# Design review: a minibinder for an Alteribacter KTSC domain-containing protein

The target is a KTSC domain-containing protein from Alteribacter.

Target sequence: MEMEFVQINDQQVKSLAYDDMNQQLHVRYQNGEYLVYYGVKKADYVALQGTADTAGFIDSKIALDYRSERMN

Starting binder sequence: MPSREEIREAMRVVDEYIDRMDREEIRELIREVAEIAPGARPLEEIEGVDMAKAALYIHIFNALSSGQLELFRRIMRIVRSR

The predicted pose of the binder on its target:
């Protein structure tokens, strides 16, 4: 399966990828961190793409609702 | 600045109201919110409860994170009017 990272214009978030089949949100940060959030509903990913503050939305919604794992 | 808990609660309220609405009510809600909050998604792209929630999450988060508390209150008033 191919998953494509979308570049984000944000001071903290570098890029996002959403694996729809497995409901996993991949977040690459400008500081080099790479996290995966599990069980992320499509609506939350769509909202994340539409917000003006990507890192803030992750902190206030995604991180509170979903478990994560640092991949690096 | 609103706390993460305040944002989460607002989104929970949206979830409860959207879950009780039919498709036509959701379209009207989104249209009303779009009239006061720029950047609303086009109606033809709202194809279900999940997409309606996404549109409202965006508006609520953007209003709160930018300190536009009056806009936030107006959005929530529209949601609760249903």
């Amino acid at each position: 399966m191919e998953m494509e990272f979308v570049q984000i214009n944000d001071q903290q978030v570098k890029s996002l990828a959403y694996d729809d089949m497995n409901q996993q949100l991949h977040v690459r940060y400008q500081n080099g961190e790479y996290l995966v959030y599990y069980g992320v509903k499509k609506a939350d990913y769509v909202a994340l793409q539409g917000t003006a503050d990507t890192a803030g939305f992750i902190d206030s919604k995604i991180a509170l609702d979903y478990r994560s794992e640092r991949m690096n | 600045m609103p706390s993460r808990e305040e944002i989460r609660e607002a989104m929970r309220v949206v979830d409860e109201y959207i879950d009780r609405m039919d498709r036509e009510e959701i379209r009207e809600l989104i249209r009303e919110v779009a009239e006061i909050a720029p950047g609303a998604r086009p109606l033809e792209e709202i194809e279900g409860v999940d997409m309606a929630k996404a549109a409202l999450y965006i508006h609520i988060f953007n209003a709160l994170s930018s300190g536009q508390l009056e806009l936030f209150r107006r959005i929530m008033r529209i949601v609760r009017s249903r």

All structures here are predicted, and every binding outcome is computed from their interfaces rather than measured.

## Binder helices 1 and 3

Round 1 makes the replacement M51N in helix 3 of the starting binder, which has no reliable placement on the target and so no contacts to assign. If M51N goes ahead, the working design is predicted to remain the better binder. The variant cannot be placed either, leaving the reason unknown.

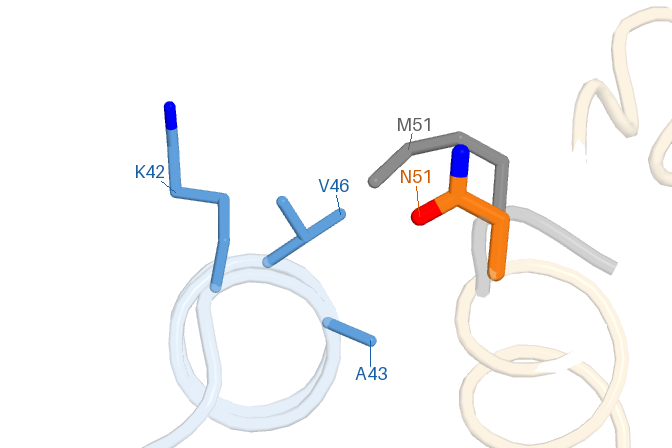
M51N near target Lys42, Ala43 and Val46, with the old side chain gray, the new one orange and target residues blue. Throughout, dashed lines are the polar contacts of just the one model drawn; some don't hold up in repeat predictions, and the text doesn't count them.

Round 2 combines M11I in helix 1 with M51I and N62M in helix 3, all without known contacts. By the model's reckoning, this variant is a weaker binder than the working design. Its position is too uncertain to show why.

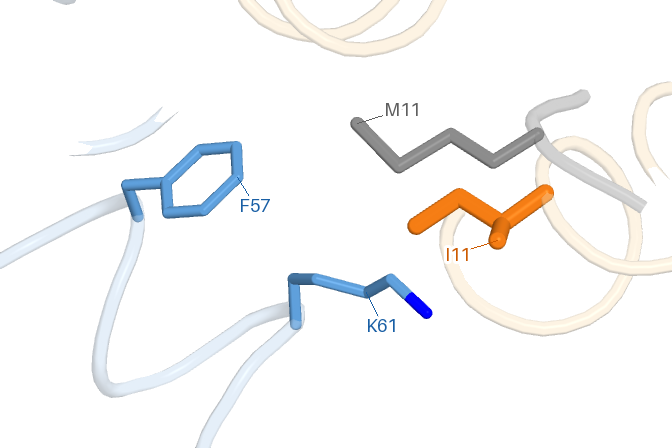
M11I with target Phe57 and Lys61.

Round 3 tries R8E, M11Q and N62L on the same unplaced design. It seems from the prediction that the variant binds less strongly than the working design. No dependable interface emerges, and the charge reversal cannot be separated from the two changes in polarity.

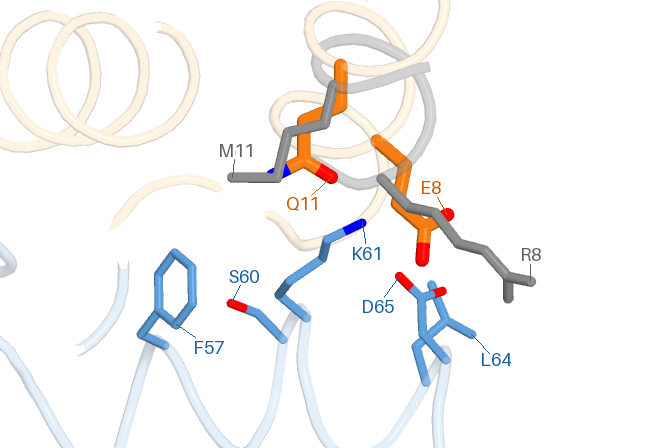
R8E and M11Q with target Ser60, Lys61, Leu64 and Asp65.

Round 4 makes I58M in helix 3, where Ile58 has no established partner. If I58M goes ahead, the working design is expected to be outperformed by a wide margin. The binder now docks convincingly, with Met58 against target Ala47 and Gly50. A flexible, unbranched hydrophobic chain probably lies across these small residues more easily than β-branched isoleucine. I58M is carried forward.

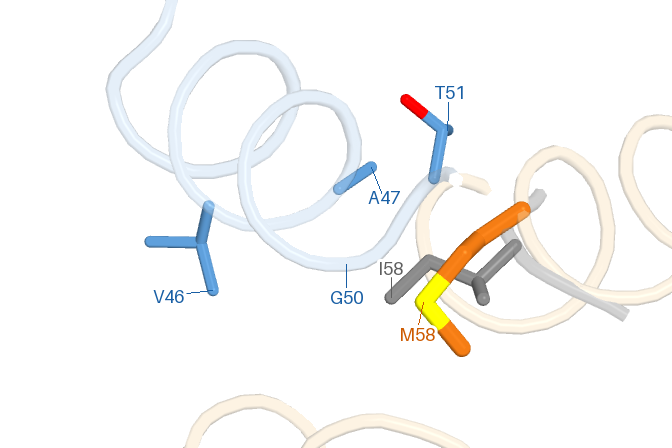
I58M with target Val46, Ala47, Gly50 and Thr51.

Round 5 tests D19S in helix 1, where Asp19 has no lasting target contact. By the model's reckoning, the variant is a far weaker binder than the working design. Ser19 finds no partner either. Binder Ile7 and Met11 lose their packing on target Ser60 and Lys61, while hydrogen bonds from binder Tyr57 and Asn62 rearrange. These shifts do not readily explain so large a loss.

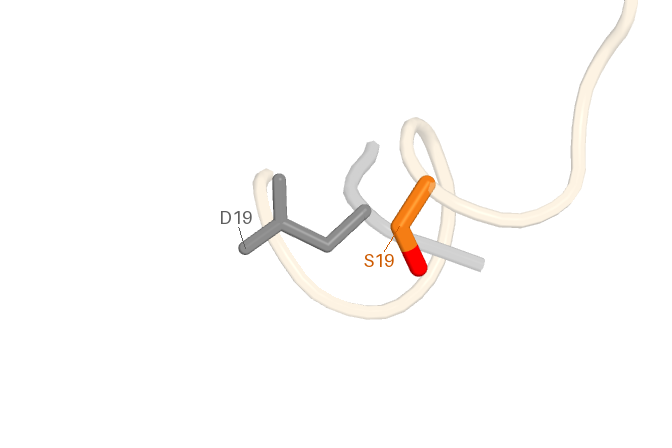
D19S, with no target residue close enough to draw.

## Along helix 3, from target Lys41 to Phe57

Round 6 pairs I7Y with A54R; binder Ile7 rests on target Ser60, and Ala54 on target Ala43. The variant seems, as modelled, to bind much less strongly than the working design. It has no reliable docking. Both side chains grow, so crowding at either site is plausible.

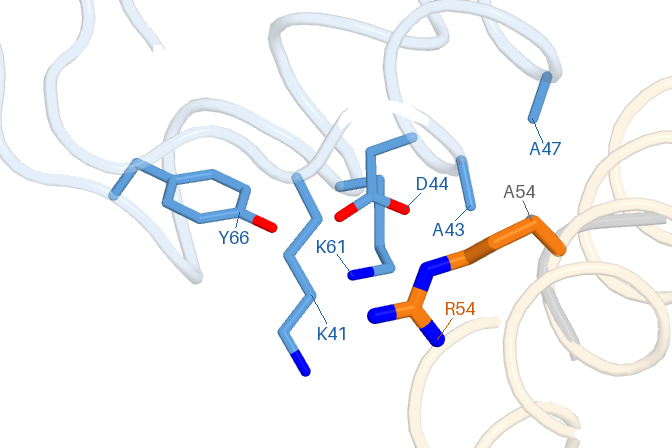
A54R with target Lys41, Ala43, Asp44 and Ala47.

Round 7 makes F61H, replacing a ring that lies against target Thr51, Asp53, Gly56 and Phe57. If F61H goes ahead, the working design is predicted to be much the better binder. His61 retains most of that packing and hydrogen-bonds to target Thr51 and the Phe57 backbone, while binder Asn62 also bonds to Thr51. In this setting, the new bonds may not repay the cost of burying a more polar ring.

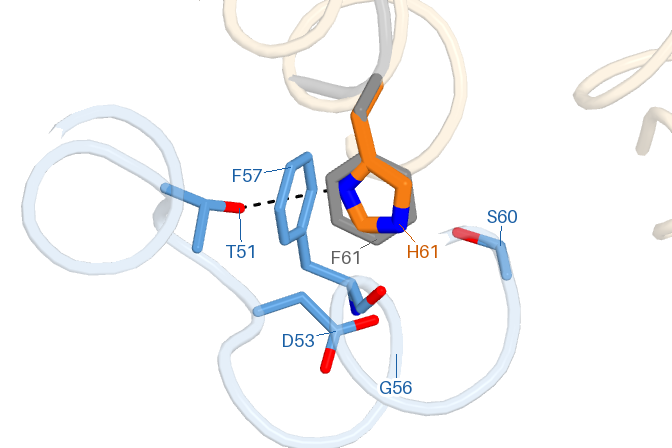
F61H with target Thr51, Asp53, Gly56 and Phe57.

Round 8 joins A54L and M58D, at positions touching target Ala43 and the Ala47–Gly50 patch respectively. By the model's reckoning, this is a much weaker binder than the working design. No credible complex forms. Aspartate would put a charge on a nonpolar surface, and leucine may be too large opposite Ala43; either could be responsible.

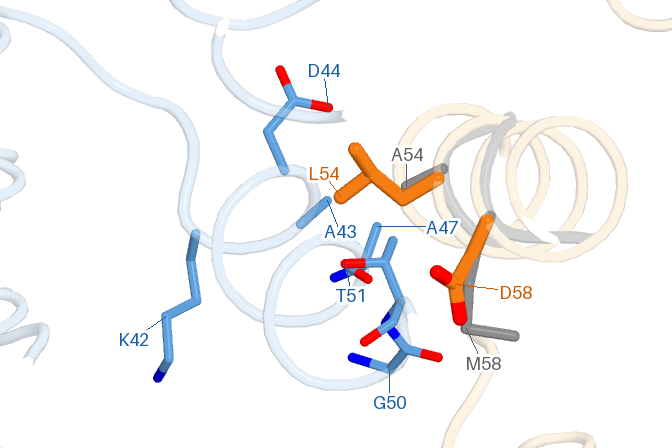
A54L and M58D, laid onto the earlier design's pose, with target Ala43, Ala47 and Gly50.

Round 9 brings D50E, A54F and S65K. Binder Asp50 forms a salt bridge with target Lys41, Ala54 meets target Ala43, and Ser65 has no consistent partner. The prediction suggests far weaker binding than the working design's. The docking becomes uncertain, as with the other enlargements of Ala54. Space there may be tight, although none of those replacements is tested alone.

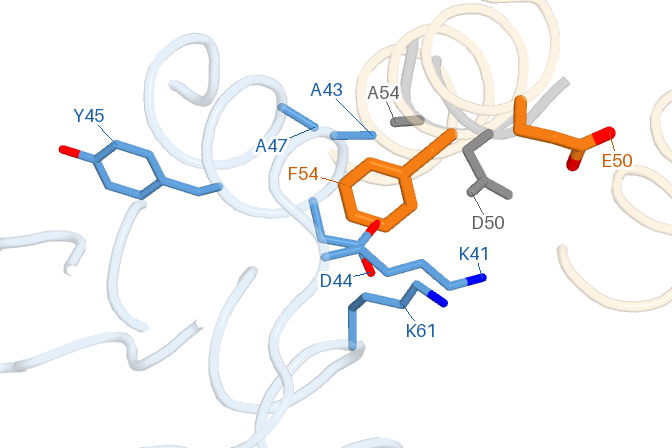
A54F and D50E, laid onto the earlier design's pose, with target Lys41, Ala43 and Asp44.

## The target's Thr51–Asp53 loop and the following helix

Round 10 combines V13T, F61H and N62D. Binder Val13 has no regular contact, Phe61 covers target Thr51, Asp53, Gly56 and Phe57, and Asn62 hydrogen-bonds to the backbone of target Gly50 and Ala52. If these replacements go ahead, the working design is predicted to be outperformed.

His61 bonds to the backbone of target Gly56 and Phe57, and Asp62 to target Thr51 and the Ala52 backbone; Thr13 stays out of contact. Helix 1 changes partners, with binder Arg4 packing against target Asp59 and Arg8 forming a salt bridge to it. Since F61H alone is unfavorable, histidine may need a suitable neighbor, plausibly Asp62, but no single replacement can take the credit. All three are carried forward.

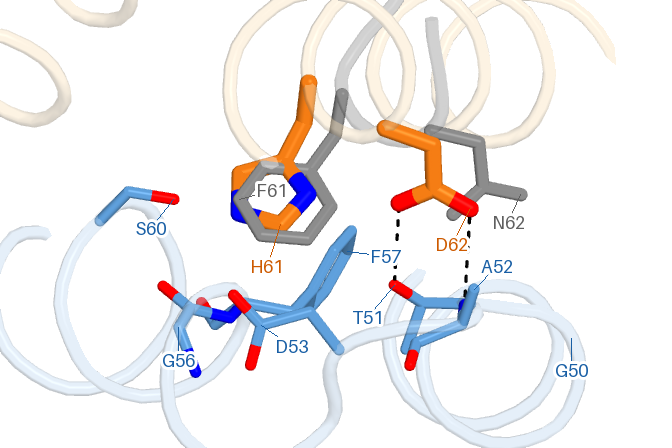
F61H and N62D with target Thr51, Ala52, Gly56 and Phe57.

Round 11 tries Y57Q, H61Y and S65R. Binder Tyr57 lies against target Phe57 and Lys61 and hydrogen-bonds to Ser60; His61 holds the target backbone at Gly56 and Phe57; and Ser65 bonds to target Asp53. By the model's reckoning, the variant is a far weaker binder than the working design. Gln57 keeps only the Lys61 contact, Tyr61 trades the backbone bonds for one to Asp53, and Arg65 touches Asp53 without a salt bridge. These losses probably outweigh new contacts from binder Arg4 and Arg8.

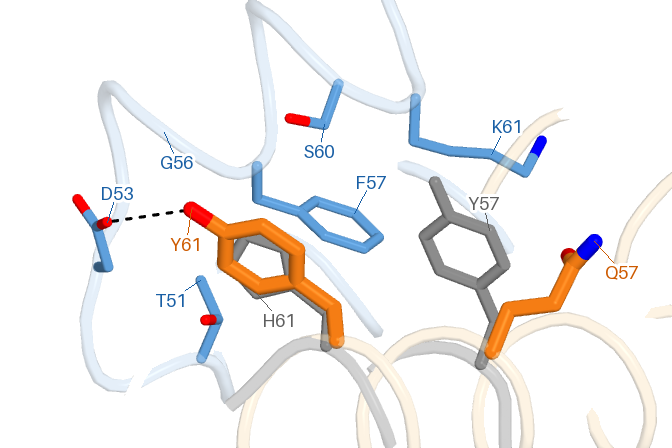
H61Y and Y57Q with target Asp53, Phe57, Ser60 and Lys61.

Round 12 pairs Y57Q with D50F; binder Tyr57 has the same partners, while Asp50 now only grazes target Lys41 and Ala43. It seems from the model that this variant binds far less strongly than the working design. Phe50 rests against target Lys41, Gln57 again reaches only Lys61, and polar links to target Lys61 and Asp53 disappear elsewhere. Losing tyrosine's ring and hydroxyl is a likely cause in both rounds, though it is not isolated.

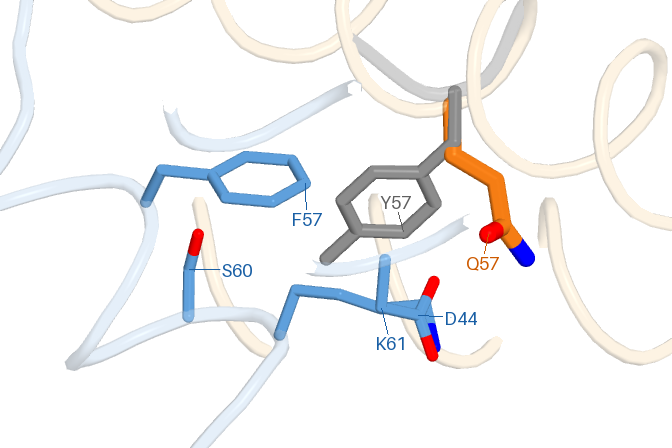
Y57Q with target Phe57, Ser60 and Lys61.

Round 13 makes R8H, A54T and M58I. Binder Arg8 engages target Asp59 and Leu64, Ala54 touches target Ala43, and Met58 now spans target Ala47, Gly50, Thr51 and Phe57. If this set goes ahead, the working design is expected to be the better binder by far. The variant has no trustworthy placement. Undoing round 4 could account for that, though the other replacements may contribute.

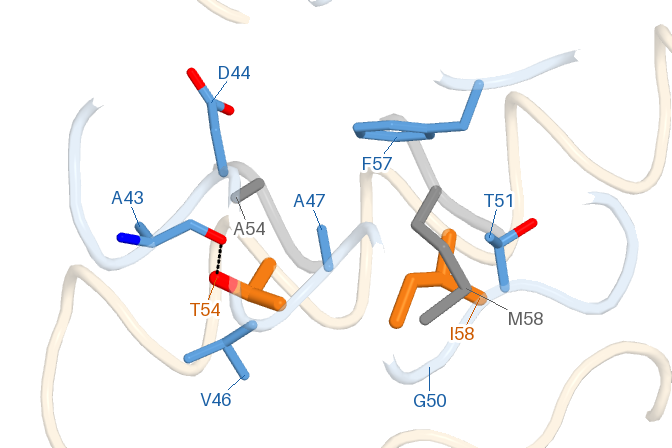
M58I and A54T with target Ala43, Ala47, Gly50 and Phe57.

Round 14 tests D62F, at the residue that hydrogen-bonds to target Thr51 and the Ala52 backbone. By the model's reckoning, the variant is a much weaker binder than the working design. It no longer docks reliably. Phenylalanine cannot supply those bonds and is probably too bulky for this loop.

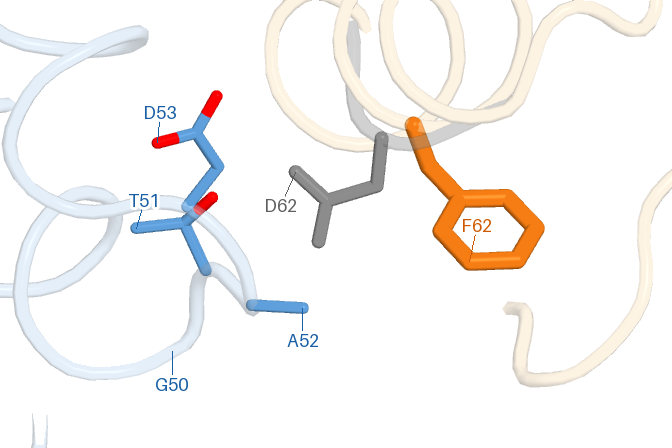
D62F with target Gly50, Thr51, Ala52 and Asp53.

## Target Ser60 to Asp65, and the binder's periphery

Round 15 combines M11Q, R12M and Y57R. Binder Met11 rests on target Ser60, Arg12 brushes target Leu64, and Tyr57 engages target Phe57, Ser60 and Lys61. The variant appears, in the prediction, to bind much less strongly than the working design. No clear binding mode remains. Arginine beside target Lys61 could be repelled, but its effect cannot be separated from the others.

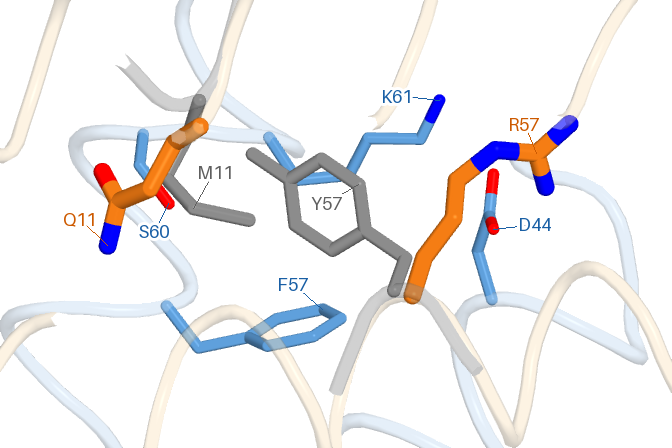
Y57R and M11Q, laid onto the earlier design's pose, with target Phe57, Ser60 and Lys61.

Round 16 pairs D15L with D62S. Binder Asp15 forms a salt bridge with target Lys61, close to the like charge of target Asp65, while Asp62 holds target Thr51 and Ala52. If both go ahead, the working design is predicted to remain far the better binder. Ser62 preserves the loop hydrogen bonds but not the packing, and Leu15 touches Lys61 without pairing its charge. Binder Met11 and Ser65 also lose contacts. The missing salt bridge is plausibly part of the cost.

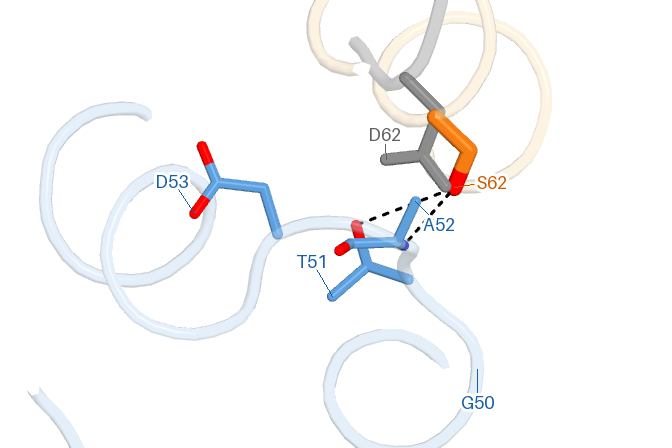
D62S with target Gly50, Thr51, Ala52 and Asp53.

Round 17 tries R8L, D15N and M58I, changing the salt-bridge partners of target Asp59 and Lys61 and the methionine over target Ala47 and Gly50. By the model's reckoning, this is a far weaker binder than the working design. It cannot be placed with confidence, perhaps through lost charge pairing, the return of isoleucine, or both.

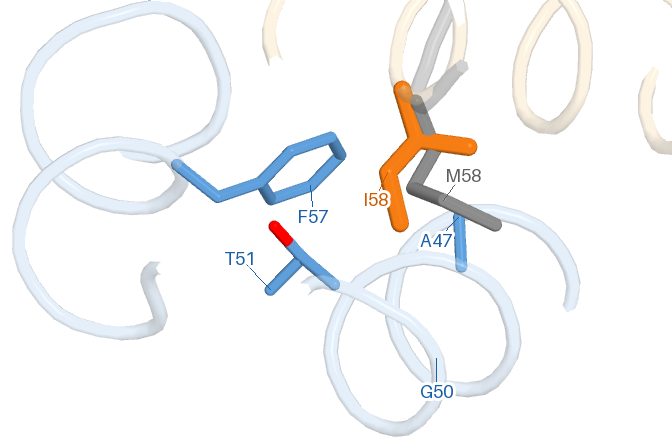
M58I with target Ala47, Gly50, Thr51 and Phe57.

Round 18 makes I46V in a binder loop and L71A in helix 4, neither in sustained contact with the target. It seems from the prediction that the variant binds more strongly than the working design. Both smaller residues remain off the interface, and binder Asp15 gains packing against target Lys61. The contacts explain little, so an adjustment within the binder's fold is only a guess. Both replacements are carried forward.

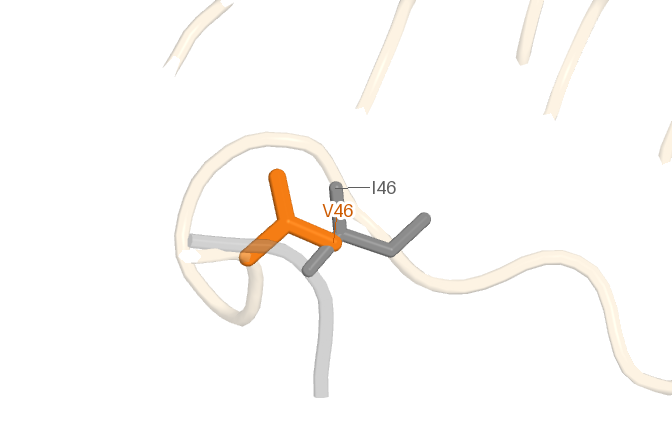
I46V, with no target residue close enough to draw.

Round 19 tests D15T, where binder Asp15 packs and pairs with target Lys61 near target Asp65. If D15T goes ahead, the working design is expected to be the better binder. Thr15 touches target Leu64 instead, and binder Arg8 and Tyr57 lose some contacts, although Asp50 regains its salt bridge to target Lys41. Together with the leucine and asparagine variants, this suggests that attraction to Lys61 outweighs repulsion from Asp65.

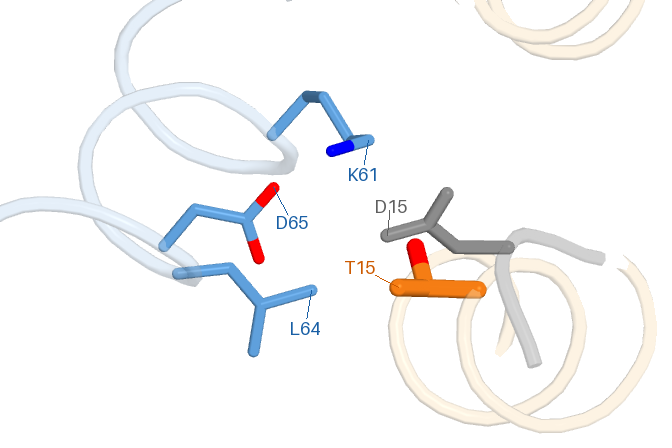
D15T with target Lys61, Leu64 and Asp65.

## The interface as a whole

The best design is that of round 18, carrying V13T, I46V, I58M, F61H, N62D and L71A. It has a confidently modelled interface and is predicted to bind far better than the start.

Final binder sequence: MPSREEIREAMRTVDEYIDRMDREEIRELIREVAEIAPGARPLEEVEGVDMAKAALYMHIHDALSSGQLEAFRRIMRIVRSR

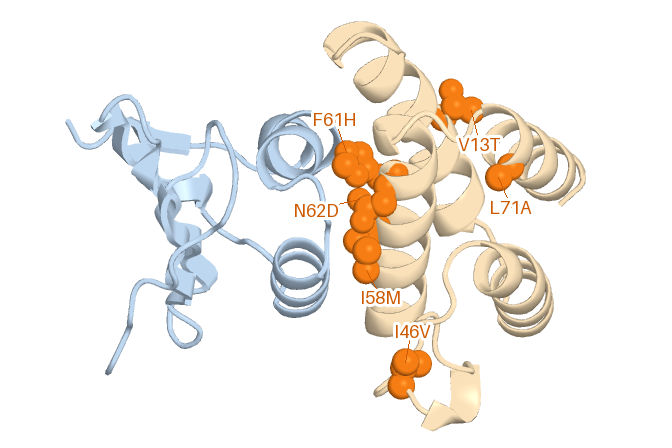
The final complex, with the target pale blue, the binder pale orange and side chains that differ from the start as orange spheres.

On binder helix 3, the predictions favor a flexible hydrophobic Met58 over target Ala47 and Gly50, the only gain traced to a single replacement. Evidence from combined replacements supports a small Ala54 opposite target Ala43, and Tyr57 for packing and hydrogen bonding around target Phe57, Ser60 and Lys61. His61 is favored in the company of Asp62 and Thr13, with histidine reaching the target's Phe57 backbone and aspartate holding the Thr51–Ala52 loop.

On helix 1, the predictions favor complementary charges: Asp15 opposite target Lys61 and, less directly tested, Arg8 opposite target Asp59. They disfavor variants with bulk at binder position 54 or 62, isoleucine or aspartate at 58, glutamine or arginine at 57, or a neutral residue at 15. Positions outside the interface matter too, as the predictions favor keeping Asp19 and taking Val46 and Ala71 together.